The starting design was an antibody Fv, a paired VH and VL, placed against a ferredoxin family protein; ferredoxins are small electron carriers that hold iron-sulfur clusters. Binding effects and the structures behind them were computed with a model and never measured, so every contact and every change in affinity described here is a prediction.

Target, ferredoxin family protein: MSEEKLYAGIPRREIPWYPRINYELCIGCGQCYNFCPHGVYEWDEEKDRPVVVNPYECVIGCVACGKICDQDAISFPKKEEINDLIKRLREKYAHEKGGSGPGG
Starting Fv, VH and VL: VH: QVQLVQSGGEVKKPGASVKVSCKASGYTFTVRYISWVRQAPGQGLEWMGWINPKDGETKYAQKVQGRVSMTIDTHTSTANMELRSLRSDDTAVYYCAKLVGNKNYQGLGFSIDVWGQGTTVTVSS VL: DVVMTQSPLSLPVTLGQPASISCRSSQSLLNIRGHNRLSWFQQRPGQSPRRLIYKASNRASGVPDRFSGSGSGTDFTLKISRVEAEDVGVYYCMQGLSDPITFGGGTKVEIK

Here is the predicted structure of the unmutated complex.
């Protein structure tokens, strides 16, 4: 079933929380790919580097792969900006609810 | 651009030793294993061993165990393979090869993305 | 060690016709992420091997689209849809899941 993934009633794709890779800094060590249990990364064997292929499988608020990266090549959006966005989206989908959640 | 450039060919007598060098460029040398593979005339590819340039850890094929040494010089980004007590059946082209992917105990696996140009070693009396 | 068995050992083909090479492994090559760790290499006469296919079905950069790989687990196939003169050489499969890496015995592709 290819239904939209939700986060607290919000379509997950509307919350841009996922790792961003600066390939000028990345050395291809593979620690991020090996660490993440959620399938966020895949390995590009042509360029020998990690690729974010499932950005919306990243756990919102998780920065573990960024802390592991010795090259500081992985960044995330500011948590405050994402929290403000989630707050607005919760209000939007609460108002659209006619007795059922935003997905309804 | 990733390149592996090997030392020139050599002619050796039985019982001698040979050292083949492999200079890497175009990537961070310490993050990928180097494998050594040889090919006797008219024959297939035979794995000889690998070395992890980060810490010098090695694994050797059983057929050459005890006769082979693989080393790393991180200052020159060079992998070296020495084969001792040469026999006529060691006559082959010797390749270094860069592993890609992730070789770890999680079973993720790897491939070879770049091969050196090969070094012909001829062992004859 | 994982045994890699290729067939045929020699494959004479007519220019412009398809060619198919089989590779079997003694153990499954499927990794924990669902990828088949099987590669195909081409070795033209007098040259180093070059990678054609990785992860069983992905074409390496610069490899013509007449080359394709398929298969899963223990049985794999390399196909050349229309053989060209430059495709002459020896083709090897290789498994990269289990240490040590092991190669198939090779398939020599010749015209006629």
């Amino acid at each position: 079933m290819s239904e939209e993934k939700l986060y607290a009633g919000i379509p997950r794709r509307e919350i841009p929380w996922y790792p961003r890779i600066n390939y000028e800094l990345c050395i291809g060590c593979g620690q991020c790919y090996n660490f993440c249990p959620h399938g966020v990364y895949e390995w590009d064997e042509e360029k020998d580097r990690p690729v974010v292929v499932n950005p919306y499988e990243c756990v919102i608020g998780c920065v573990a792969c960024g802390k592991i990266c010795d090259q500081d090549a992985i960044s995330f959006p500011k948590k405050e900006e994402i929290n403000d966005l989630i707050k607005r989206l919760r209000e939007k989908y609460a108002h659209e609810k006619g007795g059922s959640g935003p997905g309804g | 651009q990733v390149q592996l450039v090997q030392s020139g060919g050599e002619v050796k007598k039985p019982g001698a030793s040979v050292k083949v060098s492999c200079k890497a460029s175009g990537y961070t040398f310490t993050v990928r294993y180097i494998s050594w593979v040889r090919q006797a005339p008219g024959q297939g590819l035979e794995w000889m061993g690998w070395i992890n340039p980060k810490d010098g850890e090695t694994k050797y094929a059983q057929k050459v165990q005890g006769r082979v040494s693989m080393t790393i010089d991180t200052h020159t980004s060079t992998a070296n393979m020495e084969l001792r007590s040469l026999r006529s059946d060691d006559t082959a082209v010797y390749y270094c090869a860069k592993l890609v992917g992730n070789k770890n105990y999680q079973g993720l696996g790897f491939s070879i993305d770049v091969w050196g140009q090969g070094t012909t070693v001829t062992v004859s009396s | 060690d994982v045994v890699m068995t290729q067939s045929p050992l020699s494959l004479p083909v007519t220019l412009g016709q398809p060619a198919s090479i089989s590779c079997r492994s003694s153990q499954s090559l499927l990794n924990i992420r669902g990828h088949n760790r099987l590669s195909w290499f081409q070795q033209r006469p007098g040259q180093s091997p070059r990678r054609l296919i990785y992860k069983a079905s992905n074409r390496a950069s610069g490899v013509p689209d007449r080359f394709s790989g398929s298969g899963s687990g223990t049985d794999f196939t390399l196909k050349i849809s229309r053989v060209e003169a430059e495709d002459v050489g020896v083709y090897y499969c290789m498994q990269g899941l289990s240490d040590p890496i092991t190669f198939g015995g090779g398939t020599k592709v010749e015209i006629k």

Residues are numbered sequentially along each chain, not by an antibody numbering scheme. In the starting pose the Fv sat over a strongly acidic patch of the target, formed by E42, E45, E46 and D48, with the less charged stretch from I27 to N34 beside it. VH covered I27, C29 and D48. There R32 formed a salt bridge with D48 and hydrogen-bonded to the backbone of G28, K98 formed a second salt bridge with D48, and V31 and T28 packed against I27. VH D113, itself acidic, lay close to D48. VL covered the strand and loop from Y41 to E46, largely through basic residues: R37 and R51 paired with E45, K55 paired with E42, and R33 reached Y33 and the backbone of Y41. This was the parent sequence for the designs that follow, until a replacement is stated.

One design combined two VL mutations, Y54H and S61N. In the parent sequence, framework residue Y54 packed against E45, while S61 in CDR-L2 lay against E46 and hydrogen-bonded to it through its own backbone. Predicted affinity decreased, and the parent sequence was kept. The model did not place either new side chain with confidence, so their contacts cannot be read. Histidine is a smaller ring than tyrosine and may have covered E45 less well, but the two mutations were not separated, and either could be responsible.

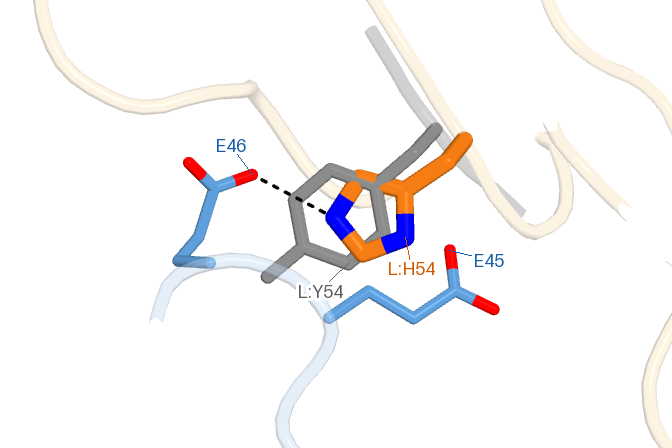
VL Y54H near target residues E45 and E46, with the old side chain in gray, the new one in orange and the target in blue. These views use one predicted model apiece and draw its polar contacts as dashes; a bond that most other predictions lack is treated as absent in the text.

VL N31D changed a CDR-L1 residue that had no steady contact with the target. The mutation swapped a neutral amide for an acid of similar size. It was predicted to be deleterious, and the parent sequence stayed in place. The aspartate had no reliable modelled position. A likely reason is charge: the target surface facing VL is rich in glutamates, and another negative charge nearby would be expected to weaken attraction even without direct contact.

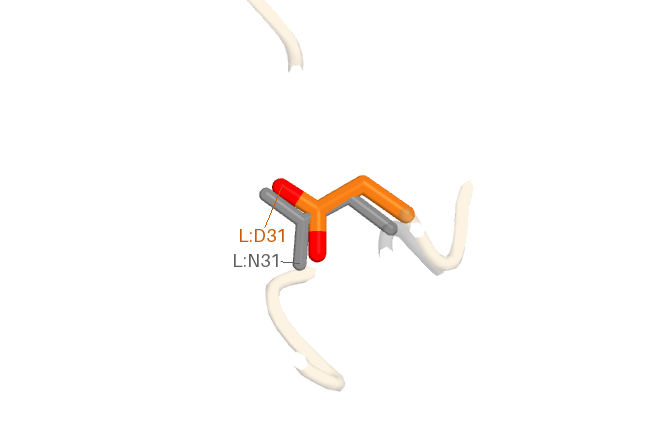
VL N31D laid onto the pose of the parent sequence, with no target residue close enough to be drawn.

The VL R37L mutation, also in CDR-L1, replaced an arginine that formed a salt bridge with E45. Leucine is uncharged and greasy. This design scored far below the parent sequence in the prediction, which was therefore retained. No trustworthy placement was obtained for the leucine. The probable cause is simple: leucine cannot form a salt bridge, so E45 lost one of its positively charged partners.

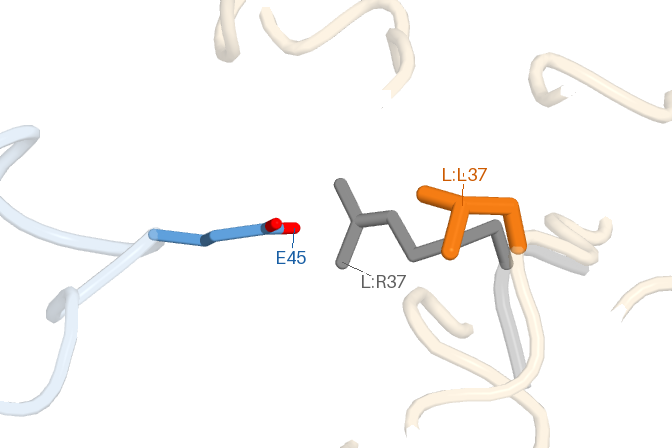
VL R37L laid onto the pose of the parent sequence, beside target residue E45.

Two VH mutations, R32H and L108P, were then made together. R32 in CDR-H1 paired with D48, packed against it, and hydrogen-bonded to the backbone of G28. L108 in CDR-H3 packed on the ring of Y33. Predicted affinity fell sharply, and the parent sequence was not replaced. Neither new residue was positioned with confidence. Histidine is shorter than arginine and mostly uncharged at neutral pH, so a weaker hold on D48 is plausible, but this pair alone cannot divide the loss between the two positions.

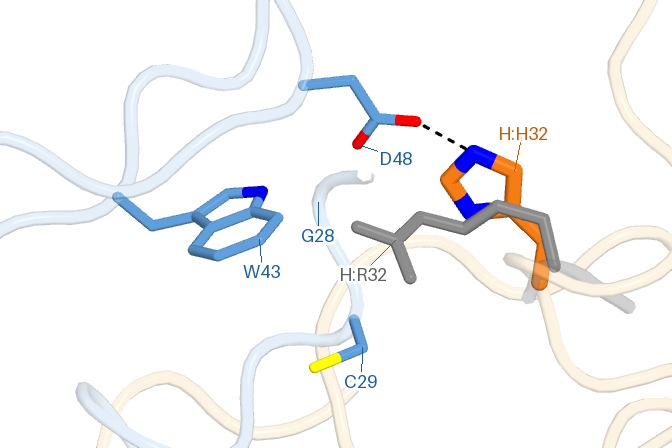
VH R32H near target residues G28, C29, W43 and D48.

VH V100R altered a CDR-H3 residue that packed against E45 and D48. On charge alone, an arginine might be expected to suit two acidic neighbours; on size, it is much bulkier than valine. The design was predicted to be strongly deleterious, leaving the parent sequence unchanged. The model gave no dependable pose for the arginine, so it is unknown whether it met either acid. The result suggests that the space at this position suits a compact side chain, and that a favourable charge did not make up for the added bulk.

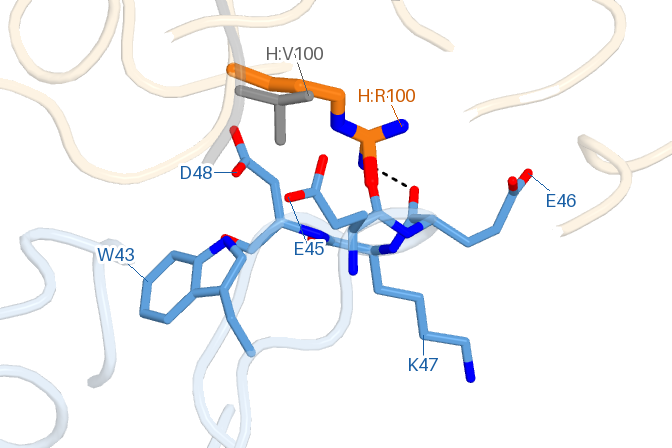
VH V100R near target residues W43, E45, E46, K47 and D48.

Another design paired VH N102T with VL K55R. N102 in CDR-H3 hydrogen-bonded to N34, and K55 in CDR-L2 formed a salt bridge with E42 while packing on E45. The first mutation exchanged an amide for a smaller hydroxyl-bearing side chain; the second kept the positive charge. This combination scored below the parent sequence in the prediction and was not carried forward. Both replacements lacked a confident position. Since arginine preserves the charge of lysine, the loss of the N102 amide is a reasonable suspect, but no design tested either mutation alone.

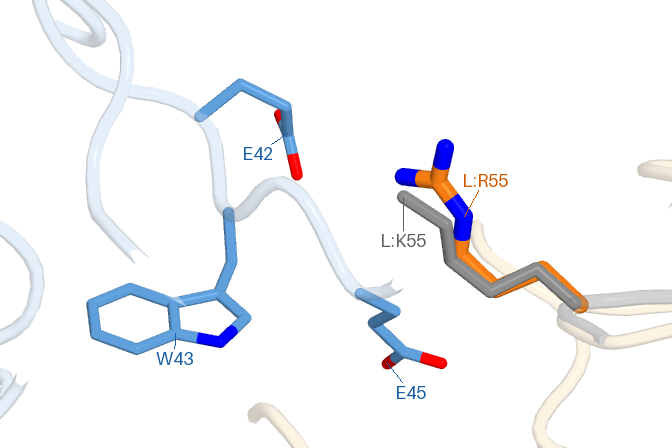
VL K55R laid onto the pose of the parent sequence, near target residues E42, W43 and E45.

VL R33V addressed a CDR-L1 arginine that packed on Y33 and hydrogen-bonded to the backbone of both Y33 and Y41. Valine is short and nonpolar. Predicted affinity decreased by a large margin, so the parent sequence remained the reference. The valine could not be placed reliably, but its side chain has no group able to hydrogen-bond, which probably explains much of the loss.

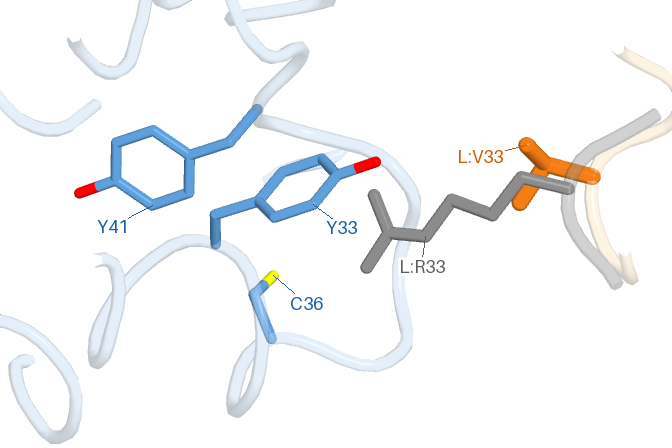
VL R33V laid onto the pose of the parent sequence, near target residues Y33, C36 and Y41.

VH R32H was also made on its own, with L108 left intact. The arginine's contacts were those already described: the salt bridge and packing with D48 and the hydrogen bond to the backbone of G28. The single mutation was predicted to be severely deleterious, and the parent sequence was kept. The histidine again had no confident pose. This shows that R32H is enough by itself to produce a large predicted loss, in line with the need for a full positive charge opposite D48. The contribution of L108P in the earlier pair remains unknown.

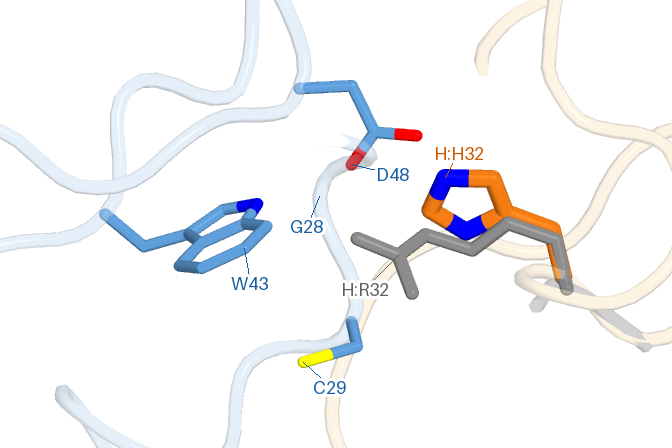
VH R32H as a single mutation, laid onto the pose of the parent sequence, near target residues G28, C29, W43 and D48.

VH T28W and VL H35K were combined in one design. T28 in CDR-H1 packed on I27, and H35 in CDR-L1 packed on E42 and hydrogen-bonded to it. Tryptophan brought a large aromatic surface, and lysine a full positive charge. Predicted affinity decreased, and neither mutation was retained. Neither new side chain was modelled with confidence. The bulk of tryptophan may have been hard to fit at the small T28 site, but the contacts do not settle which mutation did the harm.

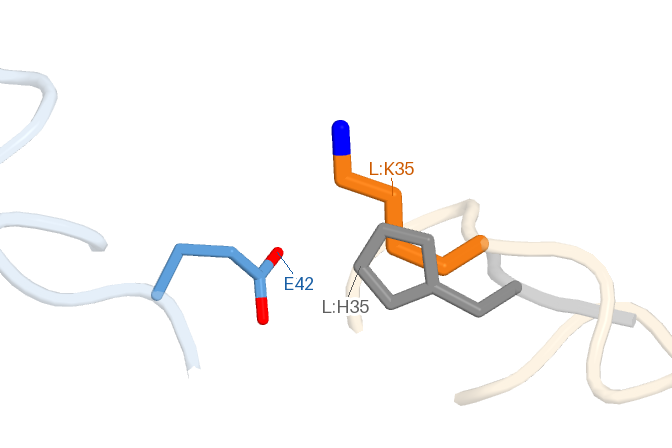
VL H35K near target residue E42.

Two CDR-H3 mutations, VH Q106Y and D113S, came next. Q106 had no steady contact with the target, while D113 placed a negative charge close to D48. This design was predicted to be beneficial and became the new parent sequence. Y106 packed on N34 and hydrogen-bonded to it through its backbone, and S113 made no steady contact. Elsewhere, L108 gained packing on W43, and VL R33 gained a hydrogen bond to Y33. Removing a like charge near D48 and adding an aromatic side chain are both plausible contributors, but they were not tested apart.

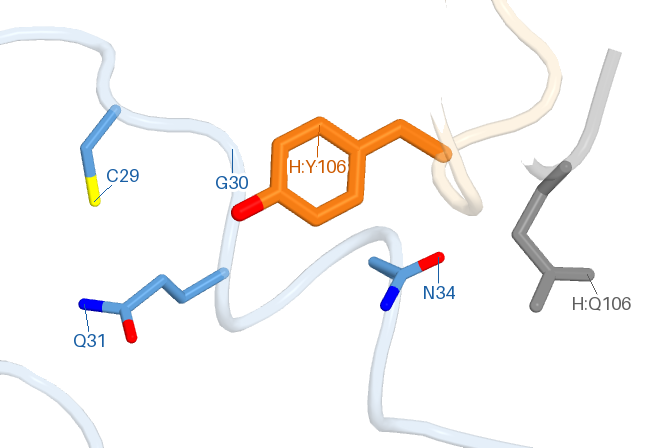
VH Q106Y, with the old binder laid onto the new pose, near target residues C29, G30, Q31 and N34.

Against this new parent, VL R33Y tested a second replacement for the same arginine, which now packed on Y33 and hydrogen-bonded to both its side chain and its backbone. Unlike valine, tyrosine is aromatic and can form a hydrogen bond. The design nevertheless scored far below the parent sequence in the prediction, which stayed as it was. The tyrosine had no reliable pose. Taken with R33V, this suggests that the length and positive charge of arginine matter here, and that a hydroxyl group on a ring is not an adequate substitute.

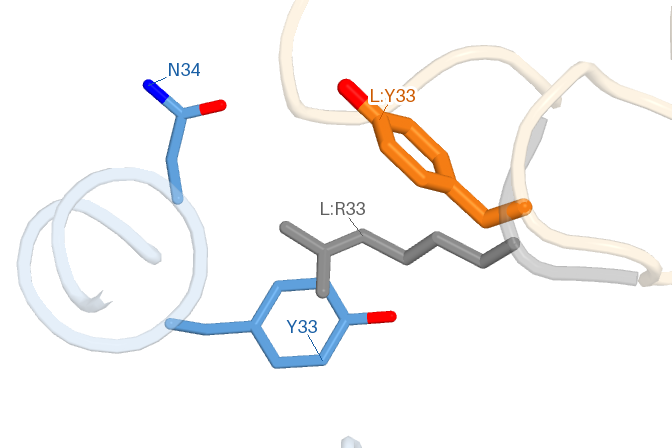
VL R33Y laid onto the pose of the parent sequence, near target residues Y33 and N34.

VL H35F replaced a histidine that, in this parent, made only slight contact with Y33 and E42. Phenylalanine kept an aromatic ring but gave up the polar nitrogens. Predicted affinity decreased strongly, and H35 was retained. The new ring was not confidently placed. A nonpolar side chain is a poor match for the acidic E42, though the light contacts of H35 do not account for so large a drop.

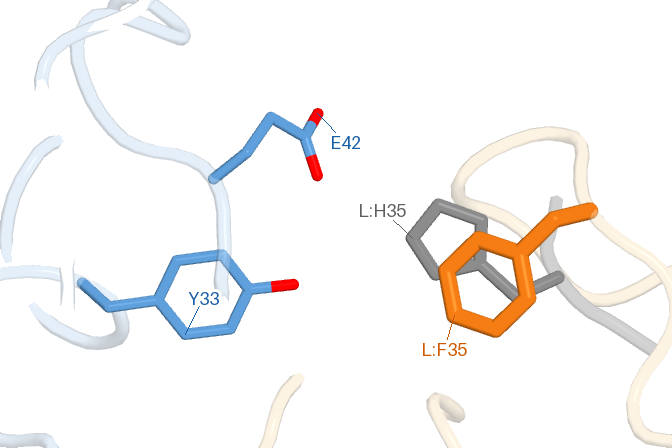
VL H35F near target residues Y33 and E42.

VH F110N changed a CDR-H3 residue that had no steady contact with the target, exchanging a large aromatic for a smaller polar side chain. It was predicted to be highly beneficial and became the parent sequence from here on, together with Q106Y and D113S. N110 made no steady contact either; the changes appeared around it. V31 gained packing on C29, R32 gained a hydrogen bond to the backbone of D48, and the backbone of G101 formed a hydrogen bond to D48, while V100 lost its packing on D48. The effect therefore seems indirect, perhaps through a shift in CDR-H3, but the contacts do not show how the mutation caused it.

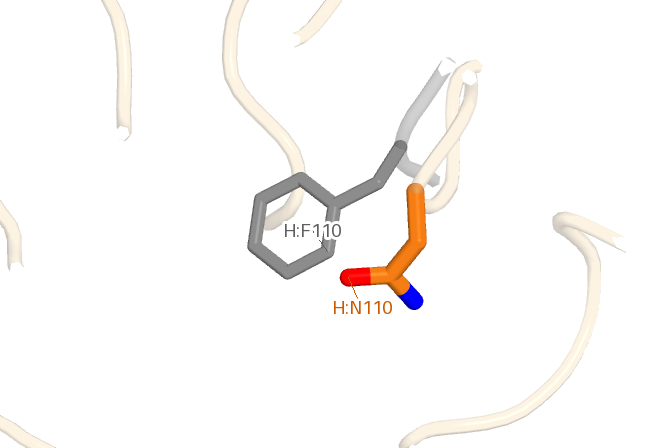
VH F110N in CDR-H3, with no target residue close enough to be drawn.

VH G101S then altered the glycine whose backbone hydrogen-bonded to D48. Serine adds a small polar side chain. This design was predicted to be strongly deleterious, and the parent sequence was kept. S101 made no steady contact. R32 lost both its packing on D48 and its hydrogen bond to that residue's backbone, and Y105 no longer packed on G30. Even a small side chain may have been too much for the loop at this point.

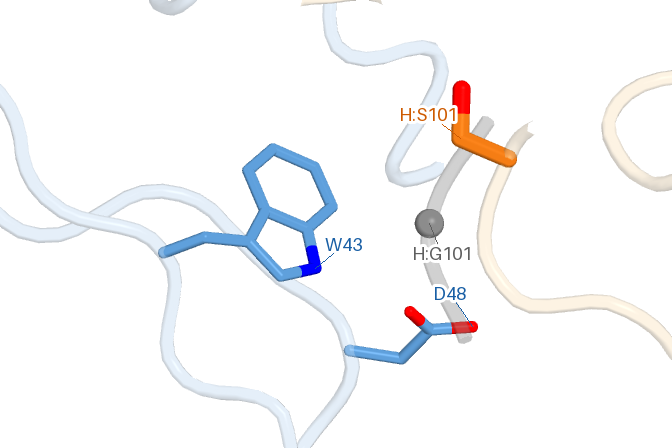
VH G101S near target residues W43 and D48.

VH S113N revisited the position changed earlier from aspartate. S113 only grazed D48, and asparagine is larger but likewise uncharged. The mutation was predicted to be neutral, and serine was kept. N113 had glancing contact with E45 and D48. The similar result fits the fact that neither side chain brings a negative charge towards these acids.

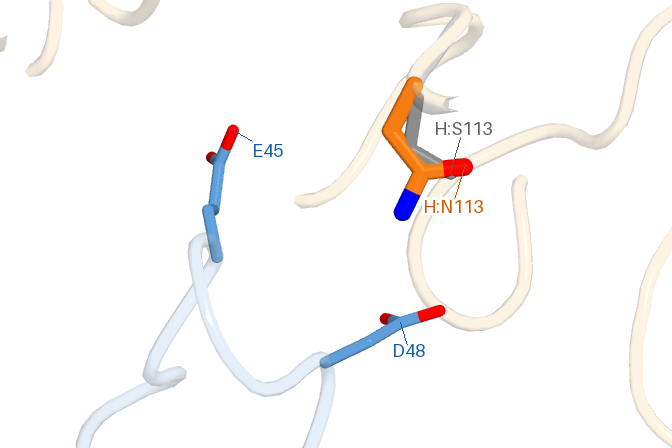
VH S113N near target residues E45 and D48.

VH Y105R replaced a CDR-H3 tyrosine that packed on G30, Q31 and N34. Arginine brought a positive charge and a flexible chain in place of the ring. The design scored far below the parent sequence in the prediction, and Y105 stayed. The arginine was not short of contacts: it packed on Y33, N34 and W43, and its backbone hydrogen-bonded to N34. V100 regained packing on D48, and Y106 packed on N34. However, the packing on G30 and Q31 was gone, as was the G101 hydrogen bond to D48, which had also disappeared with G101S. The new contacts apparently did not compensate for the loss of the tyrosine ring and that link.

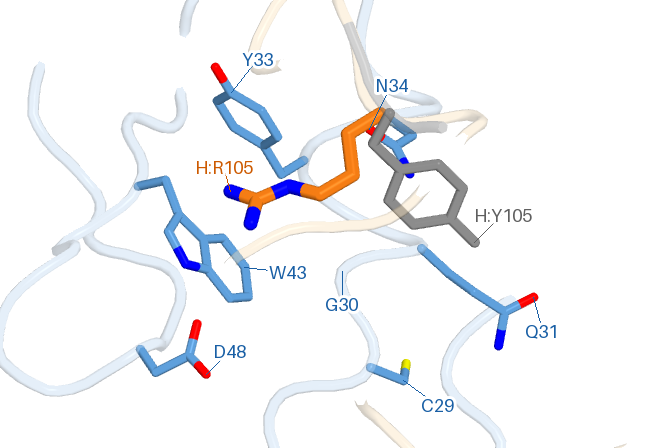
VH Y105R near target residues C29, G30, Q31, Y33, N34, W43 and D48.

VL Y54D returned to the framework tyrosine that packed on E45, this time as a single mutation. Aspartate is smaller, and negatively charged. Predicted affinity decreased strongly, and the parent sequence was kept. The aspartate had no dependable pose, but repulsion from the neighbouring E45 and E46, along with the loss of the ring, is a likely explanation.

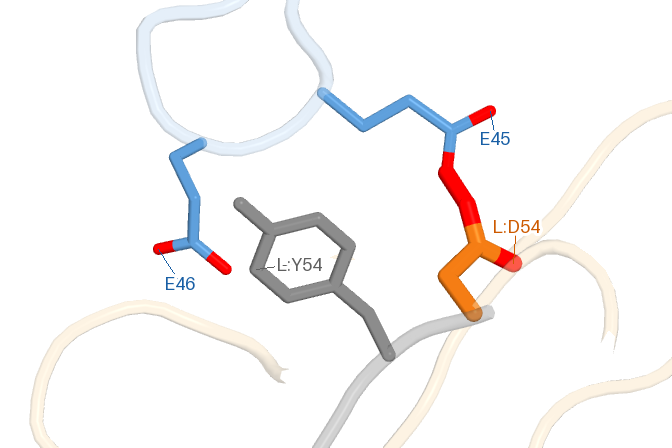
VL Y54D near target residues E45 and E46.

The best design overall was thus the one carrying VH Q106Y, D113S and F110N, with VL unchanged. It scored far above the starting design in the prediction, and its modelled interface was moderately confident.

Final Fv, VH and VL: VH: QVQLVQSGGEVKKPGASVKVSCKASGYTFTVRYISWVRQAPGQGLEWMGWINPKDGETKYAQKVQGRVSMTIDTHTSTANMELRSLRSDDTAVYYCAKLVGNKNYYGLGNSISVWGQGTTVTVSS VL: DVVMTQSPLSLPVTLGQPASISCRSSQSLLNIRGHNRLSWFQQRPGQSPRRLIYKASNRASGVPDRFSGSGSGTDFTLKISRVEAEDVGVYYCMQGLSDPITFGGGTKVEIK

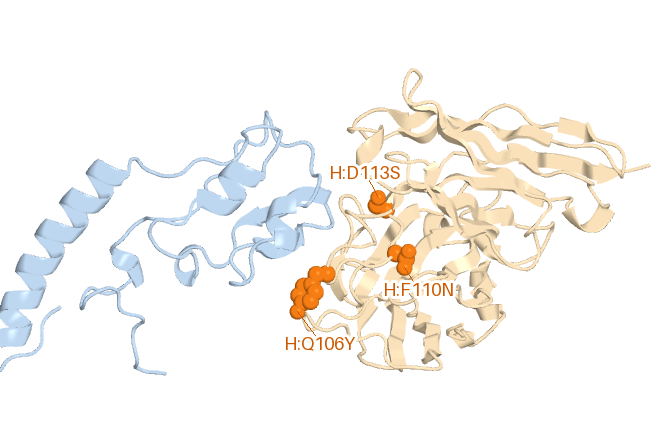
The whole final complex, with the target in pale blue, the binder in pale orange and the side chains that differ from the start shown as orange spheres.

Overall, the predictions favor a binder that answers the target's acidic patch with well-placed positive charge. VH R32 opposite D48 and VL R37 opposite E45 each gave large predicted losses when replaced, and VL R33 tolerated neither valine nor tyrosine beside Y33. VH K98 and VL R51 appear to serve the same acidic surface, but they were never varied. Positive charge was not useful everywhere, however: at VH V100 the predictions favor a compact nonpolar residue, and at Y105 an aromatic ring against G30, Q31 and N34. VH G101 is best left as glycine. VL Y54 should stay aromatic rather than acidic, and VL H35 should not become phenylalanine. Near D48, VH 113 accepted serine or asparagine equally well, while the benefit of removing its aspartate remains tied to Q106Y. At VH 110, asparagine was favored over phenylalanine for reasons the contacts leave open. The clearest things to avoid are new acidic residues on the VL side, as N31D and Y54D showed, and the loss of the arginines that face the patch. The roles of VH T28, N102 and L108 and of VL K55 and S61 remain uncertain, because they were changed only in combination.